# Substitutions in a nanobody directed at enolase-phosphatase E1

The nanobody covered a surface of enolase-phosphatase E1 from Clastoptera arizonana made up of a loop and short helices near the C-terminus, together with the nearby N-terminal segment. All structures and binding outcomes described here were computational estimates, and none was measured.

Target sequence: MLNYAKYKCVFDLYFSIYDDVEPCLQKWKNLGKSICVYSSGSVQAQKLLFGKTEKGNLLPLFSAYFDTNVGQKIESKSYTRIAQKLNCQPKDILFLTDVSKEARAAAEAGLQAVLLSRPGNAPLSSQDYKDFLVISNFNELNVL

Starting nanobody: EVQLVESGGGLVQAGGSLRLSCVASGIAFSDLYLAWYRQPPGNERDWVATILPLSTHYADSVKGRFTVSRDNAKNTLYLQMNSLEPEDTATYYCWDWLRKIWGQGTLVTVSS

Predicted complex (target, then binder):
């Protein structure tokens, strides 16, 4: 139980456009989760976008920011480096993405990868459902 | 410790129905992210369905024939299997996504 109580949560910047994201991040932070961003957009761009959103300034929610300076999102070594920079074991990192190749790279590095199936996105494959926990939105992660 | 125990498997004729159960112990059922998988004889394990607190997802091969449900009071996940075909013959397993725990499996044999 409480596996999520130990996790550092890492997600991509573009998830911020969905209405479920900000309330869930606030809930997770209040439960003591460390929340990090990993995006192909530069750390500077990430901070600009999160500093002024429709939901206000979200920067206080985040503990760390990563971009492609740590590596490409489809390379497993990138996630190994993230775990090292966060000073935690890969298995203690929950990585949220809607890109199958990213989830596979993260899982190869030992992270707990979860795939998002958002409305309007290309369907995930049967293999994706076989290999990963697939959720439709952040509310489906019960972090009690 | 968390344990998953499947039951309800058996021999059934094609076209028939069967309901499998997966009883979870050692944790509150509302915290479980579970799936059903099956392994046909001599083949690799295949995904059947995933159940989340507010949604379910099914493999195309079982959609419309199989239904997942849960009874939180009994800490039990169900797989209702209708219109069974010989291709559904397999050992069926319950899987916990977060804890990476398998049950022991229950054998379903569908005969013509």
């Amino acid at each position: 139980m409480l596996n999520y109580a130990k996790y550092k949560c890492v997600f991509d910047l573009y998830f911020s456009i969905y209405d479920d994201v900000e309330p869930c991040l606030q809930k997770w932070k209040n439960l003591g989760k460390s929340i990090c961003v990993y995006s192909s957009g530069s750390v500077q761009a990430q901070k600009l976008l999160f500093g002024k959103t429709e939901k206000g300034n979200l920067l206080p929610l985040f503990s760390a920011y990563f971009d492609t300076n740590v590596g490409q999102k489809i390379e497993s070594k990138s996630y190994t480096r993230i775990a090292q920079k966060l000073n935690c074991q890969p298995k203690d990192i929950l990585f949220l993405t809607d890109v199958s190749k990213e989830a596979r790279a993260a899982a190869e590095a030992g992270l707990q990868a979860v795939l998002l199936s958002r409305p309007g996105n290309a369907p995930l494959s049967s293999q994706d459902y076989k290999d990963f926990l697939v959720i439709s939105n952040f509310n489906e992660l019960n972090v009690l | 410790e968390v344990q998953l125990v499947e039951s309800g498997g058996g021999l059934v004729q094609a076209g028939g129905s069967l309901r499998l159960s997966c009883v979870a112990s050692g944790i509150a059922f509302s915290d479980l992210y579970l799936a059903w998988y099956r392994q046909p004889p001599g083949n690799e394990r295949d995904w059947v369905a995933t159940i989340l607190p507010l949604s379910t997802h099914y493999a195309d091969s079982v959609k419309g024939r199989f239904t997942v449900s849960r009874d939180n009071a009994k800490n039990t996940l169900y797989l209702q299997m209708n219109s069974l075909e010989p291709e559904d013959t397999a050992t069926y397993y319950c899987w916990d996504w977060l804890r990476k725990i398998w049950g022991q499996g229950t054998l379903v044999t569908v005969s013509s």

Residues are numbered sequentially along each chain, not by an antibody scheme. In the starting model, the binder's framework met target Tyr129 and Lys130, while its three binding loops (CDR1 to CDR3) lay against target residues 131 to 142 and the N-terminus. Each variant was made from, and compared with, the best design at that point, called the reference.

## CDR2 and CDR3 along the target's C-terminal loop

The predicted effect of L52I and H57S in CDR2, with W97F in CDR3, was strongly negative. Binder Leu52 had packed against target Ile135 and Glu140, His57 had grazed Val134 and Ser136, and Trp97 had rested on Asp131, Phe132 and Leu133. The variant had no reliable pose, and the loss could not be assigned to one substitution.

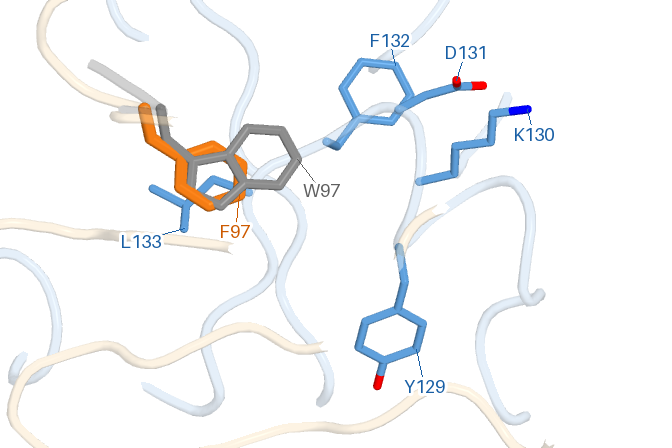
W97F laid onto the earlier pose near target Asp131, Phe132 and Leu133, with the old side chain gray, the new one orange and target residues blue. In every panel, a dashed line is a polar contact in that particular model; the text counts only contacts that most of the models share.

Adding L52K alone was expected to make binding tighter. In place of leucine's nonpolar contacts, the lysine formed a salt bridge with target Glu140, hydrogen-bonded to the Val134 backbone and packed against Leu133 and Glu140. Its long chain and charged tip appeared to suit a site that mixed hydrophobic surface with an acidic group. This variant became the reference.

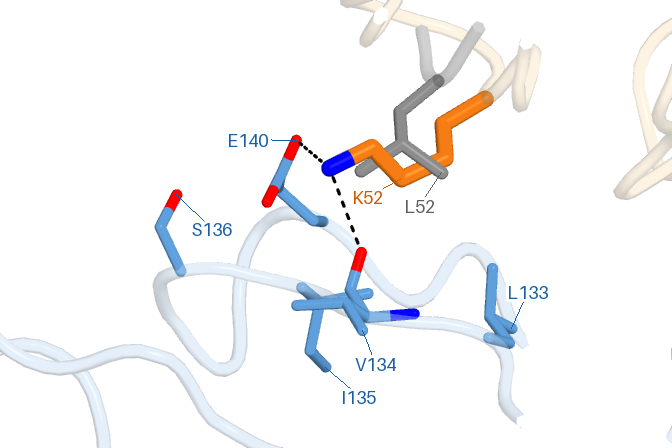
L52K with target Leu133, Val134 and Glu140.

For L98H in CDR3, the computed verdict was a large loss. Binder Leu98 had made a backbone hydrogen bond to target Gln112, and with histidine no dependable pose emerged. Because either residue could supply that backbone bond, the polar ring was probably a poor match for the nonpolar surroundings.

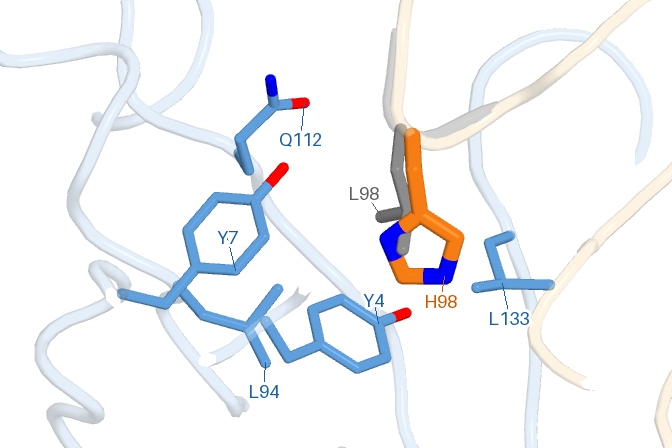
L98H laid onto the earlier pose near target Tyr4, Tyr7, Gln112 and Leu133.

The modelled effect of P53H in CDR2, combined with W97I and L98A, was strongly negative. Binder Pro53 had no steady target contact, whereas Trp97 covered target residues 131 to 133 and Leu98 bonded to Gln112. The variant could not be placed with confidence. Shrinking both CDR3 side chains may have removed needed packing, although replacing the proline could also have contributed.

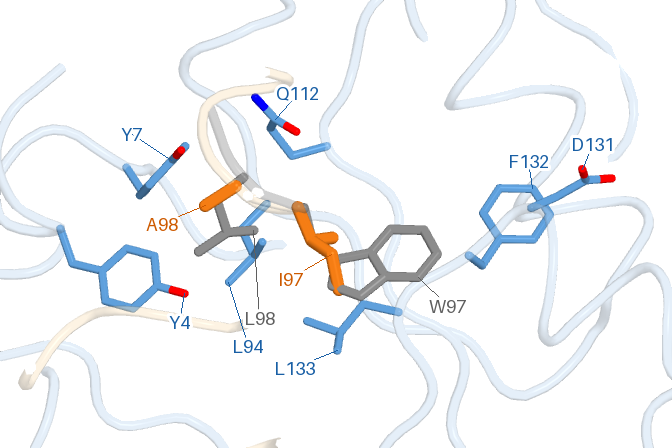
W97I and L98A laid onto the earlier pose near target Gln112, Phe132 and Leu133.

Introducing P53V by itself was predicted to make binding much weaker. Neither proline nor valine touched the target consistently, so contacts did not explain the result. Proline restricts the backbone and may have held CDR2 in a shape that presented the neighbouring Lys52.

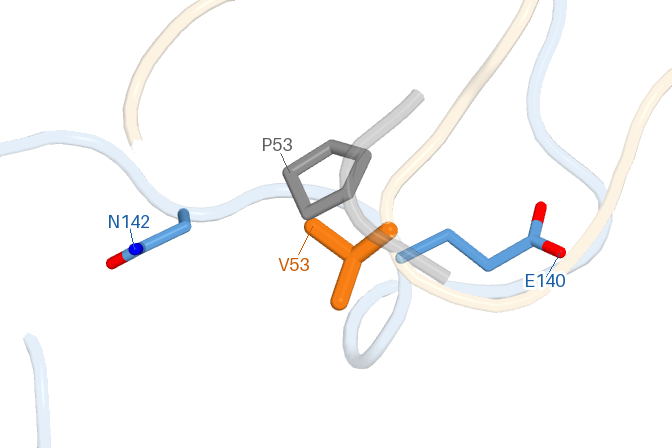
P53V with target Glu140 and Asn142.

Evaluation of W97Q returned a large predicted loss. The binder's tryptophan had spread across target Asp131, Phe132 and Leu133, and the glutamine variant lacked a credible pose. This single substitution suggested that the patch needed a broad, largely nonpolar face, which a flexible amide could not offer.

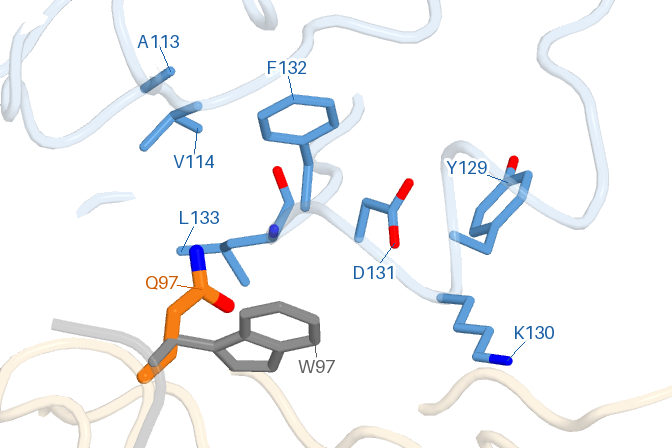
W97Q laid onto the earlier pose near target Asp131, Phe132 and Leu133.

## CDR1 and CDR3 around target Leu133

The effect of Y33H in CDR1 was computed to be strongly negative. Binder Tyr33 had packed against target Leu133 and Leu141 and hydrogen-bonded to the Glu140 backbone. Histidine still touched Leu133 and bonded to Glu140, but the pose shifted. Binder Trp47 gained a contact with target Ser126, while Glu44 and Arg45 lost their bonds to Lys130 and Lys52 came off Leu133. The shorter ring apparently could not hold the original arrangement.

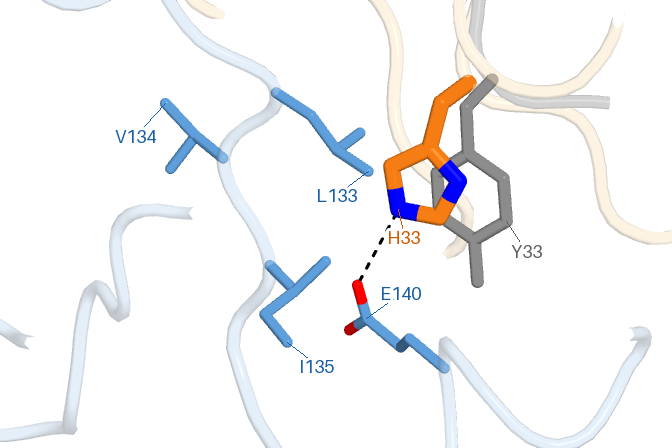
Y33H near target Leu133 and Glu140, with the old binder laid onto the new pose.

Adding I27Y in CDR1, K52N in CDR2 and L98F in CDR3 was expected to tighten binding. Binder position 27 had no steady contact before or after. Asn52 gave up the salt bridge but hydrogen-bonded to target Glu140 and the Val134 backbone. Phe98 kept the backbone bond to Gln112 and added packing against Tyr7, Leu94, Val114, Leu133 and Val143. Elsewhere, binder Leu54 reached Glu140 and Tyr33 left Leu141. Filling the hydrophobic pocket at position 98 was a plausible source of the gain, though this variant did not isolate it. All three substitutions entered the reference.

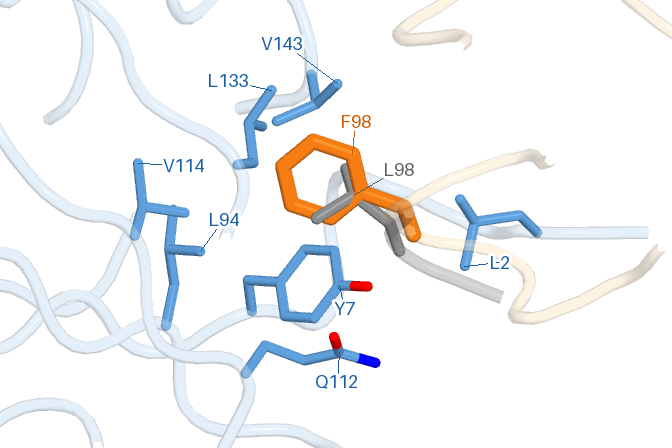
L98F with target Tyr7, Leu94, Val114, Leu133 and Val143.

For D31S and Y33S in CDR1, with H57V in CDR2, the computed verdict was a large loss, and no reliable pose was found. Binder Asp31 had touched target Tyr4, and His57 had touched Tyr129. Tyr33 had packed against Leu133, Glu140 and Val143 and bonded to the backbones of Glu140 and Asn142. Serine was probably too short to do the same, although its part could not be separated from the others.

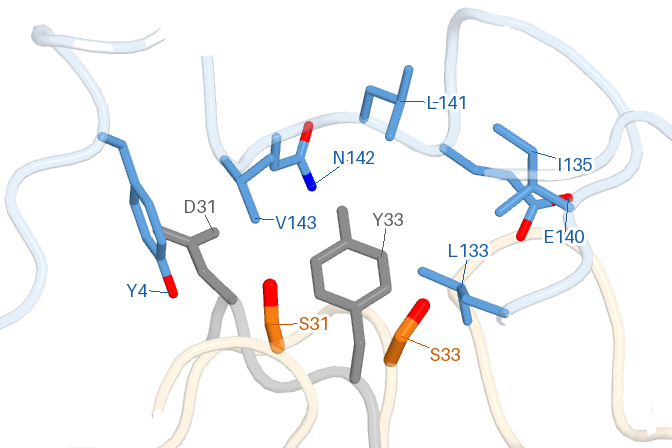
Y33S and D31S laid onto the earlier pose near target Tyr4, Leu133, Glu140 and Asn142.

The predicted effect of F98D was negative. The aspartate abandoned phenylalanine's pocket and the bond to target Gln112, instead touching Met1 and hydrogen-bonding to the backbones of Met1 and Leu2. Binder Tyr37 and Ser55 gained contacts with Lys130 and Glu140, respectively, while Tyr33 lost Val143. Burying a charge among nonpolar residues is costly, and the new contacts apparently did not make up for the vacated pocket.

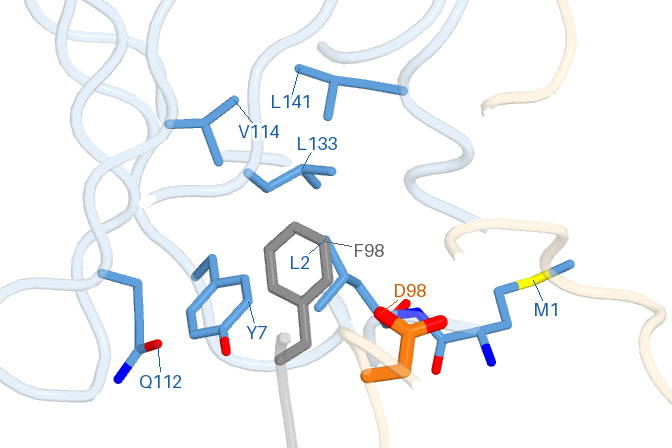
F98D with target Met1, Leu2, Val114 and Leu133.

Introducing N52L, W97Y and F98L was expected to weaken binding greatly, and the complex had no trustworthy pose. Leucine at binder position 52 could not reproduce asparagine's side-chain hydrogen bonds to target Val134 and Glu140, and both CDR3 residues facing Leu133 became smaller. Since the starting design had bound in the model with both leucines, W97Y was a reasonable suspect, but it was not tested alone.

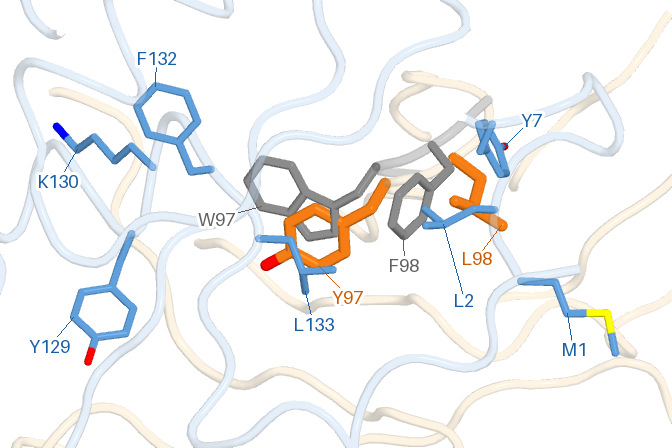
F98L and W97Y with target Tyr7, Phe132 and Leu133.

Evaluation of Y33F, W97F and F98Y gave a large predicted loss. The pose shifted, and binder Phe33 packed widely against target Leu133, Ile135, Glu140, Leu141 and Val143 but lacked the hydroxyl for tyrosine's hydrogen bonds. Phe97 retained only Leu133, and Tyr98 left the pocket for Leu144. New contacts from binder Tyr37 to Lys130, and from Leu54 and Ser55 to Glu140, did not compensate. Keeping all three positions aromatic was evidently not sufficient.

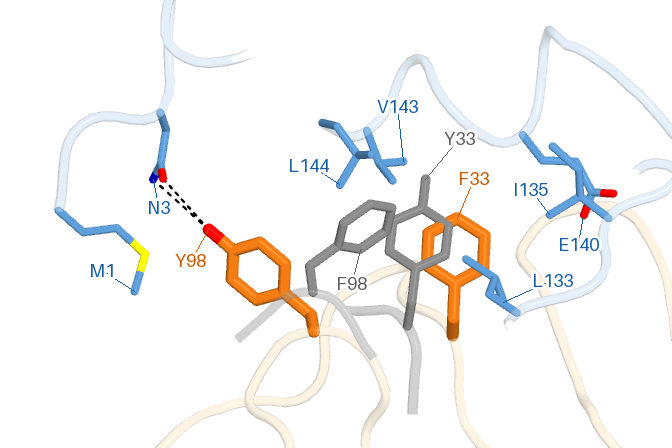
Y33F and F98Y with target Leu133, Glu140, Val143 and Leu144.

## The loops between the target's N-terminus and Glu140

The modelled effect of F29L and D31E in CDR1, with N52K and H57Q in CDR2, was positive. Binder position 29 remained without steady contact, and Glu31 only brushed target Asn3 and Tyr4, where aspartate had packed against Tyr4. Lys52 restored the Glu140 salt bridge and Leu133 packing while keeping the Val134 backbone bond. Gln57 exchanged histidine's contact with Tyr129 for another hydrogen bond to that backbone. Binder Tyr33 regained Leu141, whereas Leu54 lost Glu140 and Phe98 lost Tyr7. The polar contacts from CDR2 may have driven the gain, and all four substitutions were carried into the reference.

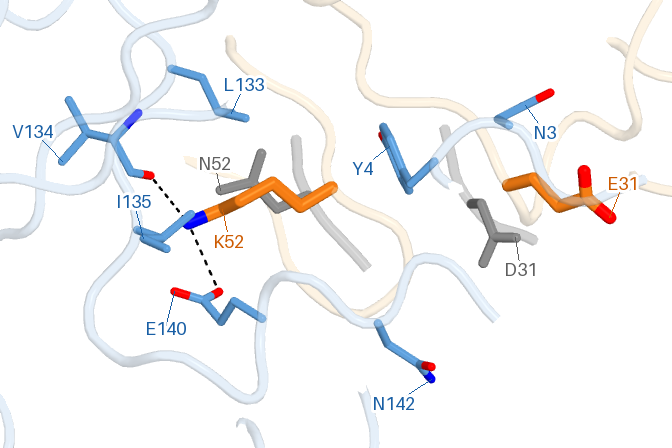
N52K and D31E with target Asn3, Tyr4, Val134 and Glu140.

Adding Y27S and L32E in CDR1, with F98A and R99K in CDR3, was predicted to make binding much weaker. Binder Tyr27 and Leu32 had no steady contacts, and Arg99 had only grazed target Asn3. Phe98 had packed against Tyr4, Val114 and Leu133, a space alanine could not fill. No convincing pose remained, though disturbance of CDR1 could also have been responsible.

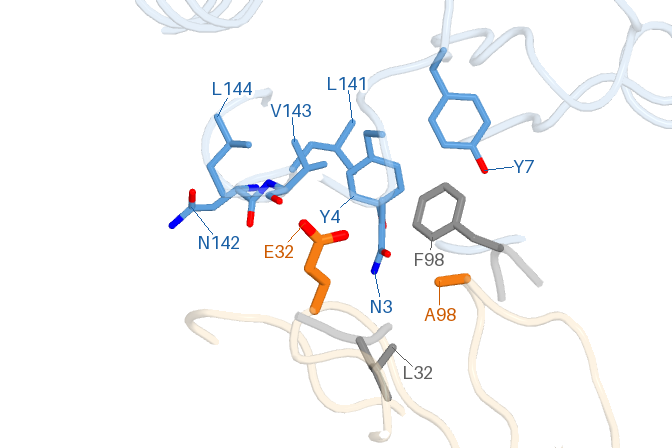
F98A and L32E laid onto the earlier pose near target Tyr4, Tyr7 and Val143.

For L32V and Y33I in CDR1, T50V in CDR2 and R99Y in CDR3, the computed verdict was a large loss, with no dependable pose. Binder Leu32, Thr50 and Arg99 had made little or no target contact. Tyr33 had packed against target Leu133 and Leu141 and bonded to the Glu140 and Asn142 backbones. Isoleucine lacked both its reach and its hydroxyl, offering a likely but unconfirmed explanation.

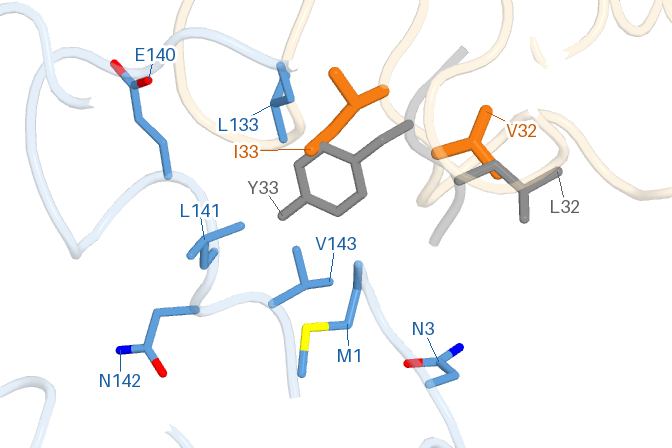
Y33I and L32V with target Leu133, Glu140, Leu141 and Asn142.

The predicted effect of Y27D, E31D and Y33W in CDR1, together with F98Y, was strongly negative, and the variant could not be placed reliably. Binder positions 27 and 31 had contributed little direct contact. Tryptophan may have been too bulky for the site of Tyr33 beside target Leu133 and Leu141, and a hydroxyl at position 98 may have fitted poorly near Val114. Neither possibility was isolated.

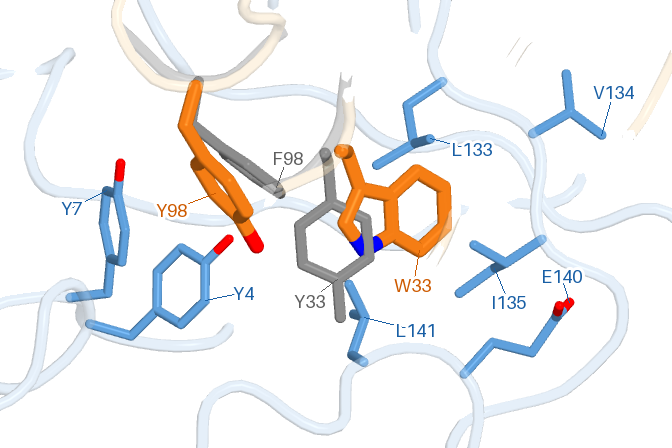
Y33W and F98Y laid onto the earlier pose near target Tyr4, Leu133, Glu140 and Leu141.

Introducing E31Q, Q57F, W97Q and F98L was expected to weaken binding greatly, and it left no credible pose. Binder Glu31 had been peripheral, but Phe57 could not make glutamine's side-chain bond to target Val134, and CDR3 lost both aromatic rings that had packed against Leu133. The result agreed with the earlier large loss from W97Q alone.

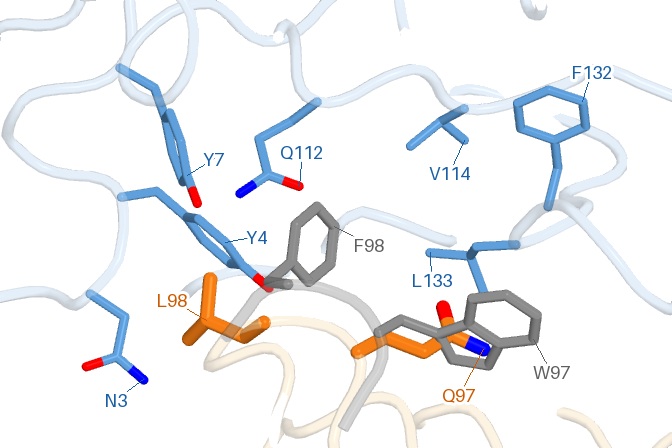
W97Q and F98L laid onto the earlier pose near target Tyr4, Val114, Phe132 and Leu133.

Evaluation of F98L alone returned a predicted loss. The binder's leucine kept the contact with target Tyr4 and the backbone bond to Gln112, and added a backbone bond to Tyr7, but it no longer reached Val114 or Leu133. This comparison isolated the advantage of phenylalanine, which probably came from filling the pocket more fully.

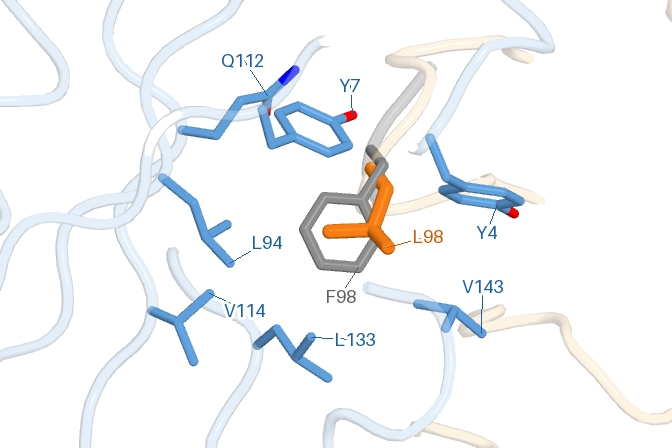
F98L with target Tyr4, Tyr7, Gln112, Val114 and Leu133.

## The resulting interface

The best design carried I27Y, F29L, D31E, L52K, H57Q and L98F. It had a confidently modelled interface and was predicted to bind far better than the starting nanobody.

Best design: EVQLVESGGGLVQAGGSLRLSCVASGYALSELYLAWYRQPPGNERDWVATIKPLSTQYADSVKGRFTVSRDNAKNTLYLQMNSLEPEDTATYYCWDWFRKIWGQGTLVTVSS

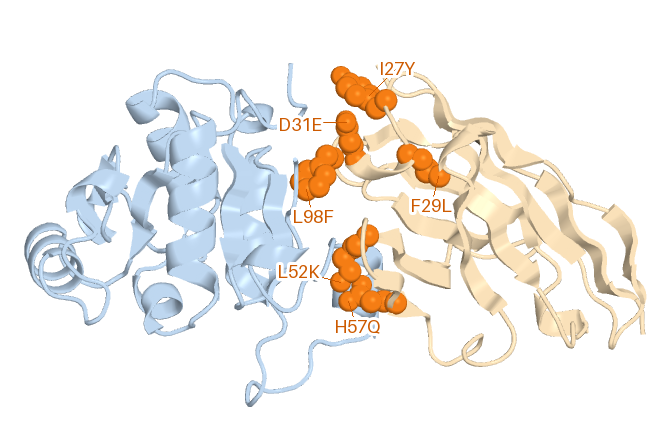
The whole final complex, with the target pale blue, the binder pale orange and side chains that differ from the start as orange spheres.

The predictions favored three binder aromatics around target Leu133. These were tyrosine at position 33, which also bonded to the Glu140 and Asn142 backbones, tryptophan at 97 across Asp131 to Leu133, and phenylalanine at 98 against Tyr4 and Val114. Every variant that replaced Tyr33 or Trp97 fared far worse, even with another aromatic, although most carried additional substitutions.

At binder position 52, the models preferred a polar group that reached target Glu140 and the Val134 backbone. Lysine outperformed leucine, and asparagine appeared workable. Ser55 and Gln57 bonded to the same two target residues, while framework Tyr37, Glu44, Arg45 and Trp47 held the Tyr129 and Lys130 end of the site. The separate value of these contacts, and of the substitutions at 27, 29 and 31, was not established.

The predictions argued against smaller, polar or charged side chains at position 98, against changing Tyr33 or Trp97, and against replacing Pro53, which appeared to matter despite having no steady contact with the target.